The starting design was a 119-residue nanobody (VHH) modelled against a helical face of its target, a TetR family transcriptional regulator C-terminal domain-containing protein from Streptomyces.

Target sequence: MRGCPFLDAAAEYPDPDSAVHSCARDRKLLMLRLVTDLVTELGCREPAALAEQLVTLADGAAARARVLDDPEYGRHARAAAEILLDHARTGTG

Starting sequence: QVKLQESGGGLVQPGGSLRLSCASSVPDIMKHFTGWYRQAPGKQRELVAGIFRKSLRLYADSVKGRFTISRDDAKNTVFLQMNSLTTEDTAVYYCNALRTSGDSYYNYWGQGTQVTVSS

Computed backbone of the complex, before any changes:
């Protein structure tokens, strides 16, 4: 995979804040698309809105796990995500 | 070359249990999404369960409460515990992992392991 220009050669780019922002933005959008596709495959209602909520939980869990030095912090996001997924199910028989 | 190897399939009676395993020989292949799909004869492959990173676990409605996905990061292995099996669970089960490249993601698949639920 070709990496983000800022991450590969930060000293050579004229606006590191702009390059870092663009690379981070692209990564967030790709992860959002991935989760949207997954919940769509599951038949969830309103998959775009659900995916936004789920990536927010995942990103928050990752940030808190790092800062709080708790690699298992993701368990809390899992509990919240289960509630969201239950509400988004279309109810198949 | 990416290699995903499933194991743990077999023949089991209705109401029984099986535990599937999927090991990867390539580190970090499970970085974004790993999971299980299944395909019964004459049907499309469907998502059964998955783990997105460390915080999201996804289940198809048909298996929720009966199947549990888990992962052992030290062994680069994902598991599917399947309880209360019915004949409708009969399928080939495929391990799946997703990786990213540029603005896209790509699926990697194992060869599959047969699960047969029959009297």
């Amino acid at each position: 995979m070709r990496g983000c220009p800022f991450l590969d050669a930060a000293a050579e780019y004229p606006d590191p804040d702009s390059a870092v922002h663009s690379c981070a933005r692209d990564r967030k959008l790709l992860m959002l698309r991935l989760v949207t596709d997954l919940v769509t495959e599951l038949g969830c209602r309103e998959p775009a809105a659900l995916a936004e909520q789920l990536v927010t939980l995942a990103d928050g869990a990752a940030a808190r796990a790092r800062v709080l030095d708790d690699p298992e912090y993701g368990r809390h996001a899992r509990a919240a995500a289960e509630i969201l997924l239950d509400h988004a199910r279309t109810g198949t028989g | 070359q990416v290699k995903l190897q499933e194991s743990g399939g077999g023949l089991v009676q209705p109401g029984g249990s099986l535990r599937l395993s999927c090991a990867s020989s390539v580190p970090d292949i499970m970085k974004h999404f790993t999971g299980w799909y299944r395909q019964a004869p004459g049907k499309q492959r469907e998502l059964v369960a998955g783990i997105f990173r460390k915080s999201l676990r996804l289940y198809a409605d048909s298996v929720k409460g009966r199947f549990t996905i888990s992962r052992d990061d030290a062994k680069n292995t994902v598991f599917l515990q399947m309880n209360s099996l019915t004949t409708e669970d009969t399928a080939v089960y495929y391990c799946n992992a997703l990786r990213t490249s540029g603005d896209s993601y790509y699926n990697y698949w194992g060869q599959g392991t047969q699960v047969t639920v029959s009297s």

All structures and binding outcomes described here were computed, not measured. Residues were numbered sequentially along each chain, without an antibody numbering scheme.

The binder's Phe33 (CDR1), Phe52, Leu56 and Leu58 (CDR2), and Leu98 (CDR3) covered a nonpolar target surface that included Met31, Leu34, Val35, Leu38, Leu42 and Leu54. From the framework, Tyr37 hydrogen-bonded to target Glu41, while Asp61 and Lys64 formed salt bridges with target Arg89 and Asp86, respectively. Each variant carried swaps in the binder and was compared with the template, the best design up to that point.

The first variant was M30E+S55G+Y105V. Binder Met30 had no stable contact, Ser55 lay against target Gly74 and shared a backbone hydrogen bond with target Arg78, and Tyr105 touched target Leu30, Leu34 and Asp37. When the swaps were introduced, predicted affinity fell sharply. No reliable pose emerged. A more flexible CDR2 or the missing tyrosine ring may have contributed.

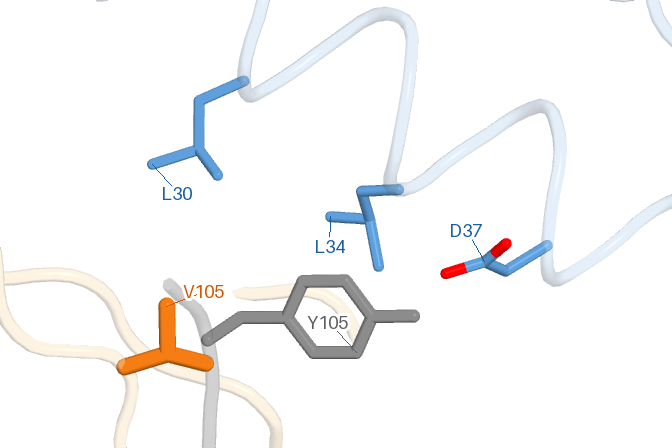
Y105V, overlaid on the earlier pose near target Leu30, Leu34 and Asp37, with the old side chain gray, the new one orange and target residues blue. The close-ups each come from a single predicted structure, whose polar contacts are dashed; some don't hold up in repeat predictions, and the text doesn't count them.

M30E+L56I paired the same CDR1 swap with replacement of binder Leu56, which touched target Leu54. The pair was predicted to hurt binding. Glu30 found no steady partner, and Ile56 reached target Ala58 and Ala81 as well as Leu54. However, the backbone hydrogen bonds from binder Lys54 and Ser55 to target Arg78 disappeared, suggesting that the loop had settled differently around the branched side chain.

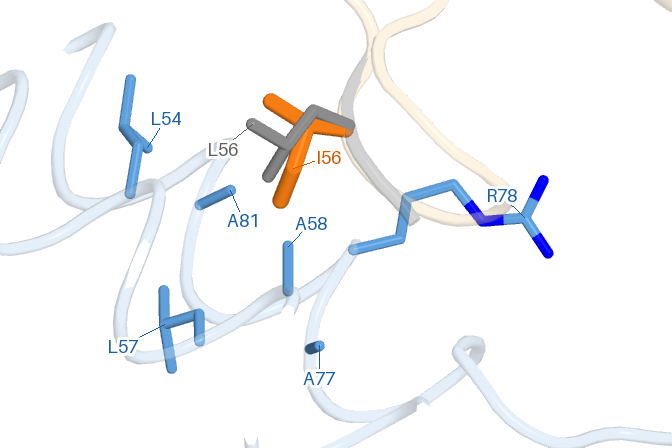
L56I among target Leu54, Leu57, Ala58, Ala77, Arg78 and Ala81.

F33V+D103T replaced binder Phe33, which rested on target Leu38, and Asp103, whose backbone hydrogen-bonded to target Arg33. The computed outcome for target engagement was a large loss. The binder could not be placed with confidence, so the contacts offered no explanation.

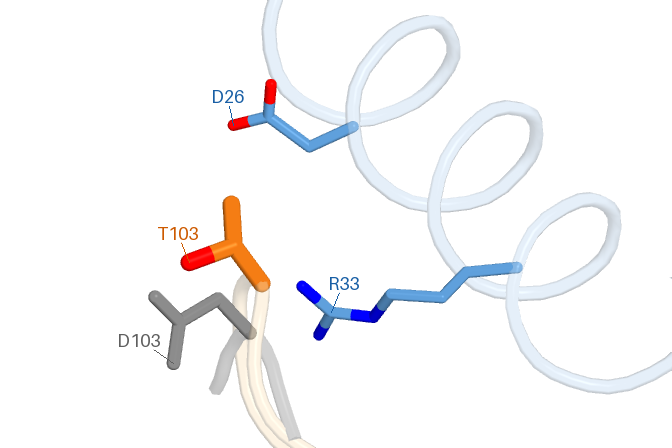
D103T beside target Asp26 and Arg33.

F33V+K54M+Y105V removed the binder's rings over target Leu38, Leu30 and Leu34, along with binder Lys54, whose backbone bonded to target Arg78. With these swaps in place, the binder was predicted to underperform the template. Met54 packed against target Leu57, Ala58 and Ala77, but Val33 only grazed target Leu38 and Val105 kept only target Leu30. The pose shifted, costing binder Phe52 some packing and Tyr37 its hydrogen bond. These losses plausibly outweighed the methionine's new contacts.

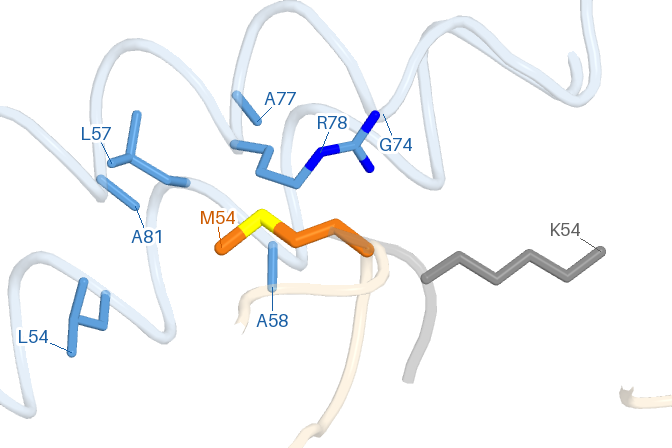
K54M with target Leu57, Ala58, Ala77 and Arg78 nearby.

Y59T+L98I+Y105G altered binder Tyr59, backbone-bonded to target Arg89, and binder Leu98 and Tyr105, which both touched target Leu34. Placed in the template, the swaps shifted modelled binding unfavorably. Thr59 and Ile98 preserved their predecessors' contacts, whereas Gly105 merely brushed target Ala10. The binder moved and lost its CDR2 backbone bonds to target Arg78, so a change in CDR3 may have been felt across the interface.

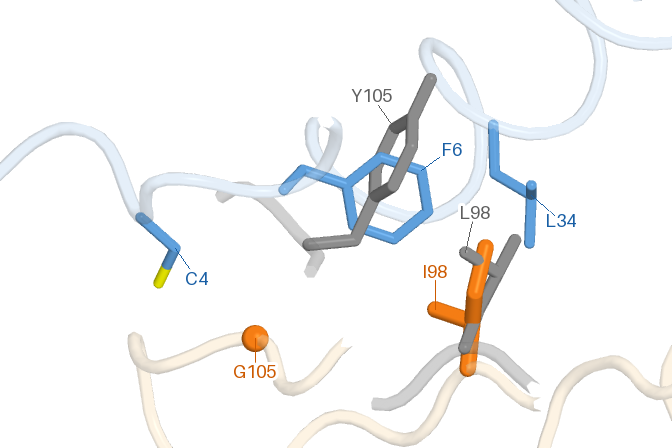
Y105G and L98I near target Cys4, Phe6 and Leu34, with the old binder overlaid on the new pose.

L56W+R57Y+S101V replaced binder Leu56, next to target Leu54; Arg57, against the like-charged target Arg78; and Ser101, which had no regular partner. The predicted verdict was much weaker binding. No dependable pose was found. Tryptophan may have been too bulky to sit between the target helices, although it was not tested alone.

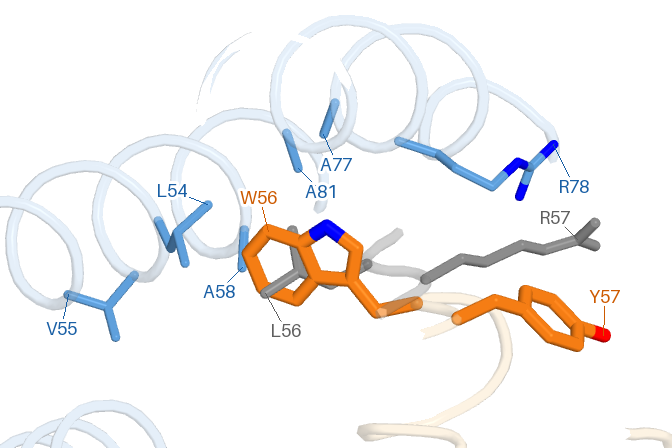
L56W and R57Y near target Leu54, Ala58, Ala77, Arg78 and Ala81.

H32Y+L58I+Y105V changed binder His32, on target Met31; Leu58, among target Leu38, Leu42 and Leu85; and Tyr105, on target Leu30 and Leu34. When these swaps were made, expected affinity dropped steeply. The pose became uncertain. Branching closer to the backbone at position 58 might have fitted the leucine cluster poorly, but either accompanying swap could have been responsible.

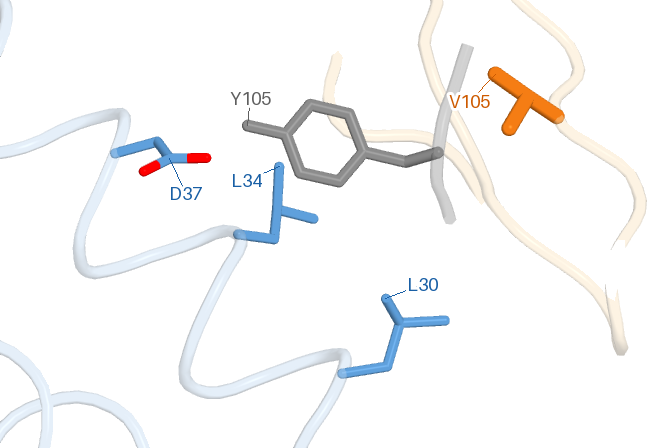
Y105V, superimposed on the earlier pose, with target Leu30, Leu34 and Asp37.

M30E+K54M+L56I revisited the binder's unengaged Met30, its Lys54, backbone-bonded to target Arg78, and its Leu56, on target Leu54. The combination was predicted to help binding and became the template. Met54 lay against target Ala58, Ala61, Ala62 and Gly74, and Ile56 against target Ala58, Ala77 and Ala81, while Glu30 showed no steady contact. Because M30E+L56I alone had fared worse, K54M accounted for the difference in this background. The small target residues probably left a shallow nonpolar hollow better suited to methionine than to charged lysine.

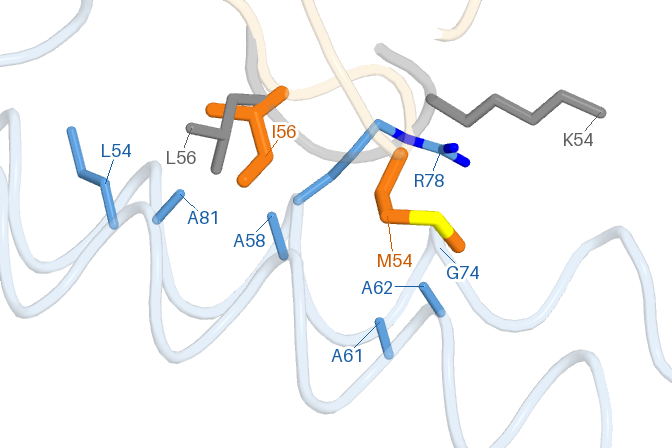
K54M and L56I among target Leu54, Ala58, Ala61, Ala62, Gly74 and Ala81.

F33S+Y59K replaced binder Phe33, now on target Leu34 and Leu38, and Tyr59, in marginal contact with target Leu42 and Arg89. The result for modelled engagement was a large loss. No trustworthy pose remained. Serine would have covered the leucines poorly, and lysine may have been repelled by target Arg89.

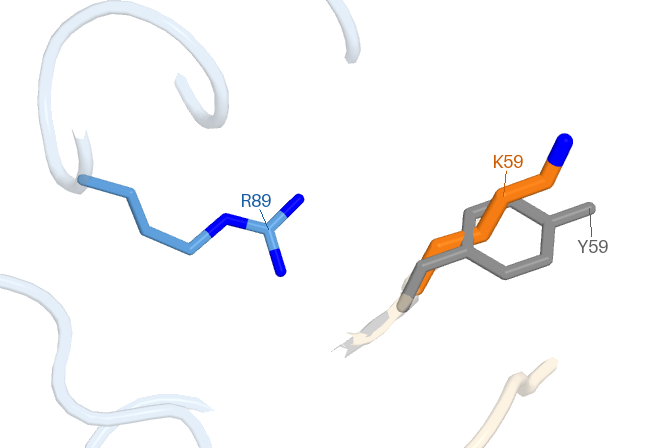
Y59K beside target Arg89.

R53E+S55D altered CDR2. Binder Arg53 touched target Met31 and formed a salt bridge with target Asp59, but lay near the positive target Lys28; binder Ser55 rested on target Arg78. With both swaps, the binder outperformed the template in predicted binding, and both were carried forward. Asp55 formed a salt bridge with target Arg78, while Glu53 kept the methionine contact but sat near the like-charged target Asp59. The new bridge and relief of repulsion from target Lys28 may have outweighed that cost, though neither swap was isolated.

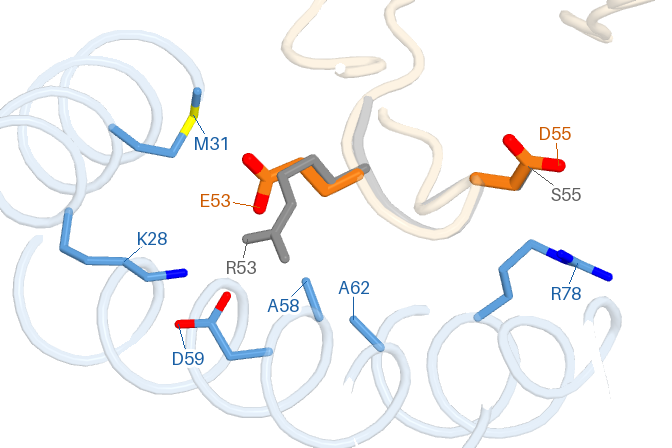
R53E and S55D with target Lys28, Met31, Asp59 and Arg78.

H32Y+D103K+Y105S replaced binder His32, on target Met31; Asp103, just reaching target Arg27; and Tyr105, now on target Arg27 and Leu30. In the template, these swaps shifted computed binding strongly for the worse. Tyr32 and Ser105 made no lasting contact, Lys103 grazed target Asp26, and a salt bridge that binder Glu30 made with target Arg27 in this template was lost. Reduced packing and added positive charge near that arginine were possible causes.

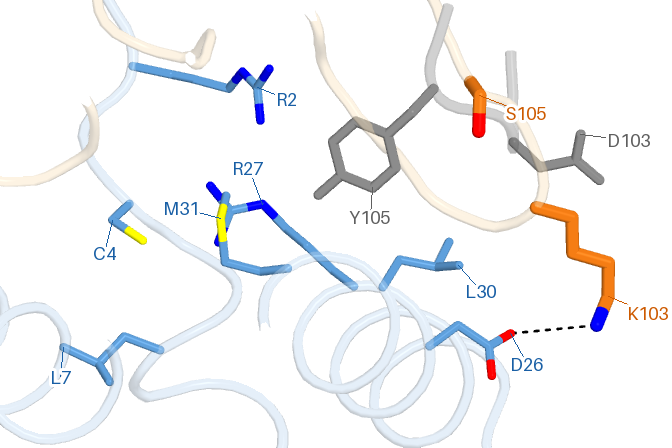
D103K and Y105S near target Asp26, Arg27, Leu30 and Met31.

F52G+D55Y+R57Y concerned binder Phe52, on target Val35, and binder Asp55 and Arg57, respectively salt-bridged to and near target Arg78. It was predicted to hurt binding severely. No convincing pose was obtained. Removing a central ring and a salt bridge while adding bulky tyrosines may have unseated CDR2.

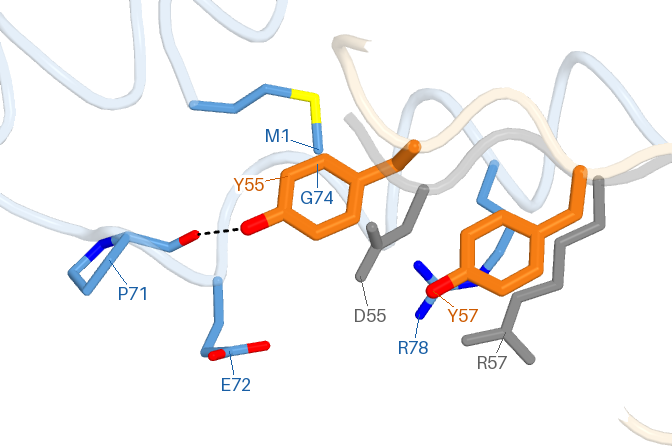
D55Y and R57Y near target Pro71, Glu72, Gly74 and Arg78.

F33T+G102S+D103E changed binder Phe33, on target Leu38; Gly102, backbone-bonded to target Arg27; and Asp103, which skimmed that arginine. The predicted outcome for engagement was a loss. Thr33 only brushed target Met31 and Leu38, neither new CDR3 residue held a contact, and binder Glu30 lost its salt bridge. Thinner nonpolar packing and a looser hold on target Arg27 may both have mattered.

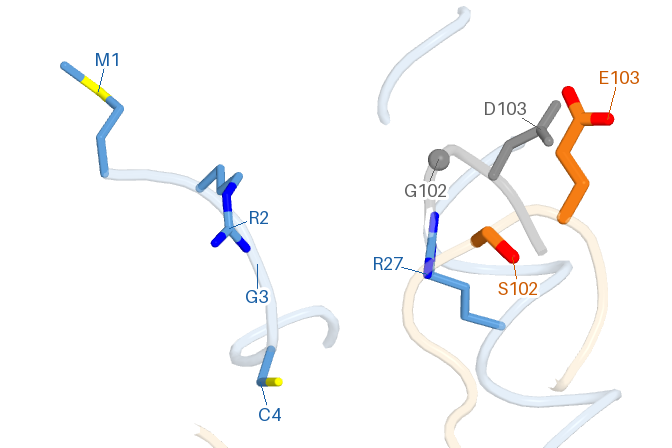
D103E and G102S near target Arg2, Gly3, Cys4 and Arg27.

F33V+L98K+Y105R replaced binder Phe33, on target Leu38; Leu98, on target Leu34; and Tyr105, on target Arg27 and Leu30. So modified, the binder was predicted to outperform the template, and it took over that role. In a shifted pose, Val33 contacted target Met31, Leu34 and Leu38, and Lys98 stayed on target Leu34, presumably through its aliphatic stem. Arg105 had no steady partner. Binder Met54 gained a backbone bond to target Arg78, while binder Glu30 and Asp55 lost their salt bridges. Since F33V had also appeared in poorer variants, its fit here probably depended on the accompanying residues and the new pose.

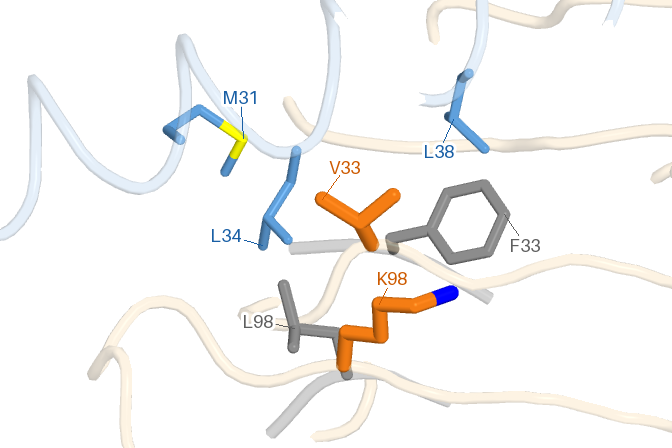
F33V and L98K with target Met31, Leu34 and Leu38.

L58Y+Y59P+Y106L altered binder Leu58, among target Leu38, Leu42 and Leu85; Tyr59, lightly touching target Leu42 and Arg89; and the unengaged Tyr106. The swaps left predicted binding about where it was and were not kept. Tyr58 additionally reached target Val35, Val39 and Leu54, Pro59 made a backbone bond to target Arg89, and Leu106 stayed unengaged. These gains may have been offset as binder Val33 left target Met31 and binder Thr100 lost its hydrogen bond to target Arg27.

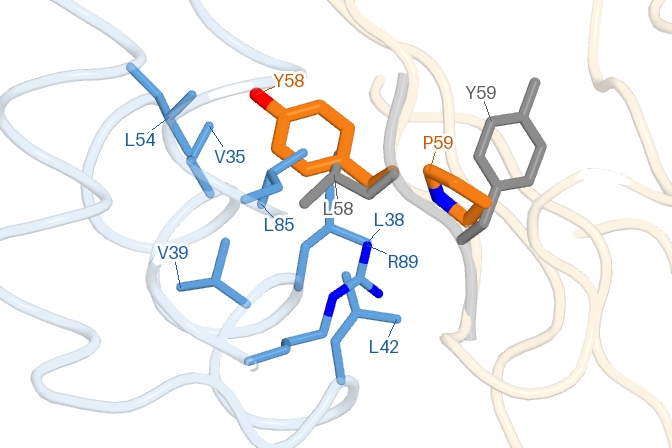
L58Y and Y59P among target Val35, Leu38, Val39, Leu42, Leu54, Leu85 and Arg89.

V33L+M54I replaced binder Val33, on target Met31, Leu34 and Leu38, and Met54, on target Ala58, Ala61, Ala62 and Gly74. The computed verdict was that binding worsened. Both new residues retained those contacts, and Leu33 added target Val35, although binder Ile56 lost target Ala77. The contacts did not clearly explain the decline.

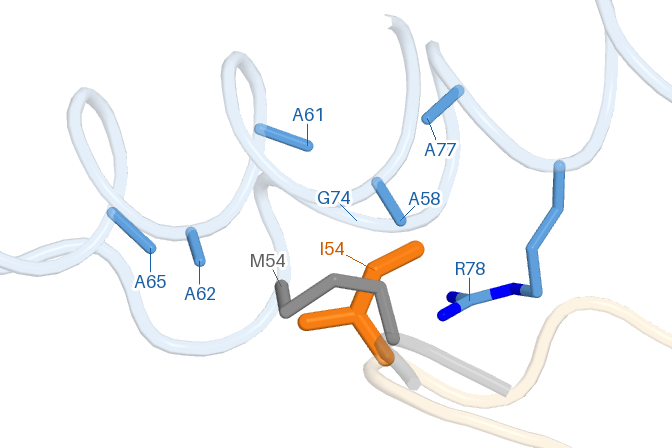
M54I near target Ala58, Ala61, Ala62, Gly74 and Arg78.

The best design overall therefore carried M30E+F33V+R53E+K54M+S55D+L56I+L98K+Y105R. Its interface was modelled with confidence, and its predicted binding was far better than that of the starting design.

Final sequence: QVKLQESGGGLVQPGGSLRLSCASSVPDIEKHVTGWYRQAPGKQRELVAGIFEMDIRLYADSVKGRFTISRDDAKNTVFLQMNSLTTEDTAVYYCNAKRTSGDSRYNYWGQGTQVTVSS

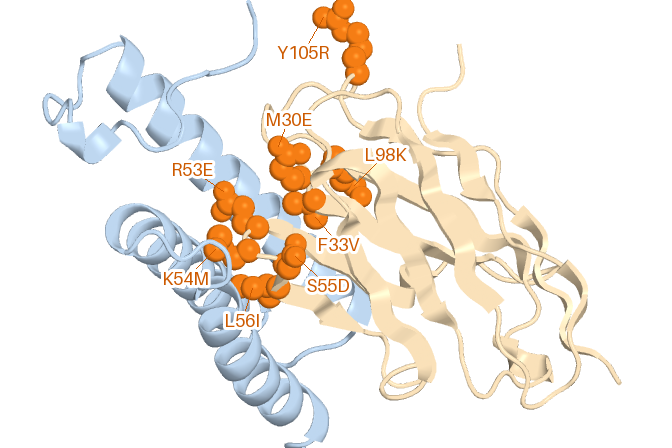
The final complex, with the target pale blue, the binder pale orange and side chains that differ from the start as orange spheres.

Taken together, the predictions favored nonpolar coverage of the target helices, led by CDR2. The clearest preference was for methionine at binder position 54, over the target's alanine-rich patch, in the company of Ile56. Binder Phe52 and Leu58 covered the larger nonpolar residues from target Met31 to Leu42, and tyrosine was tolerated at 58 in one combination. Position 33 was best served by phenylalanine or, in a suitable background, valine. Around this core, the best design kept polar links from binder Tyr37, Asp61, Lys64 and Thr100 to target Glu41, Arg89, Asp86 and Arg27, respectively, though none was tested by a swap. Acidic residues at binder positions 53 and 55 were favored as a pair, even though the Asp55 salt bridge did not persist.

The predictions disfavored variants with small polar residues at binder position 33, glycine at 52 or 55, tyrosine at 32, or added aromatic bulk at 55 to 57. Small replacements for binder Tyr105 also appeared only in poorer variants, yet arginine was accepted there without a steady contact. Because the swaps came in groups, these cautions applied to combinations, and extra contacts alone did not ensure better predicted binding.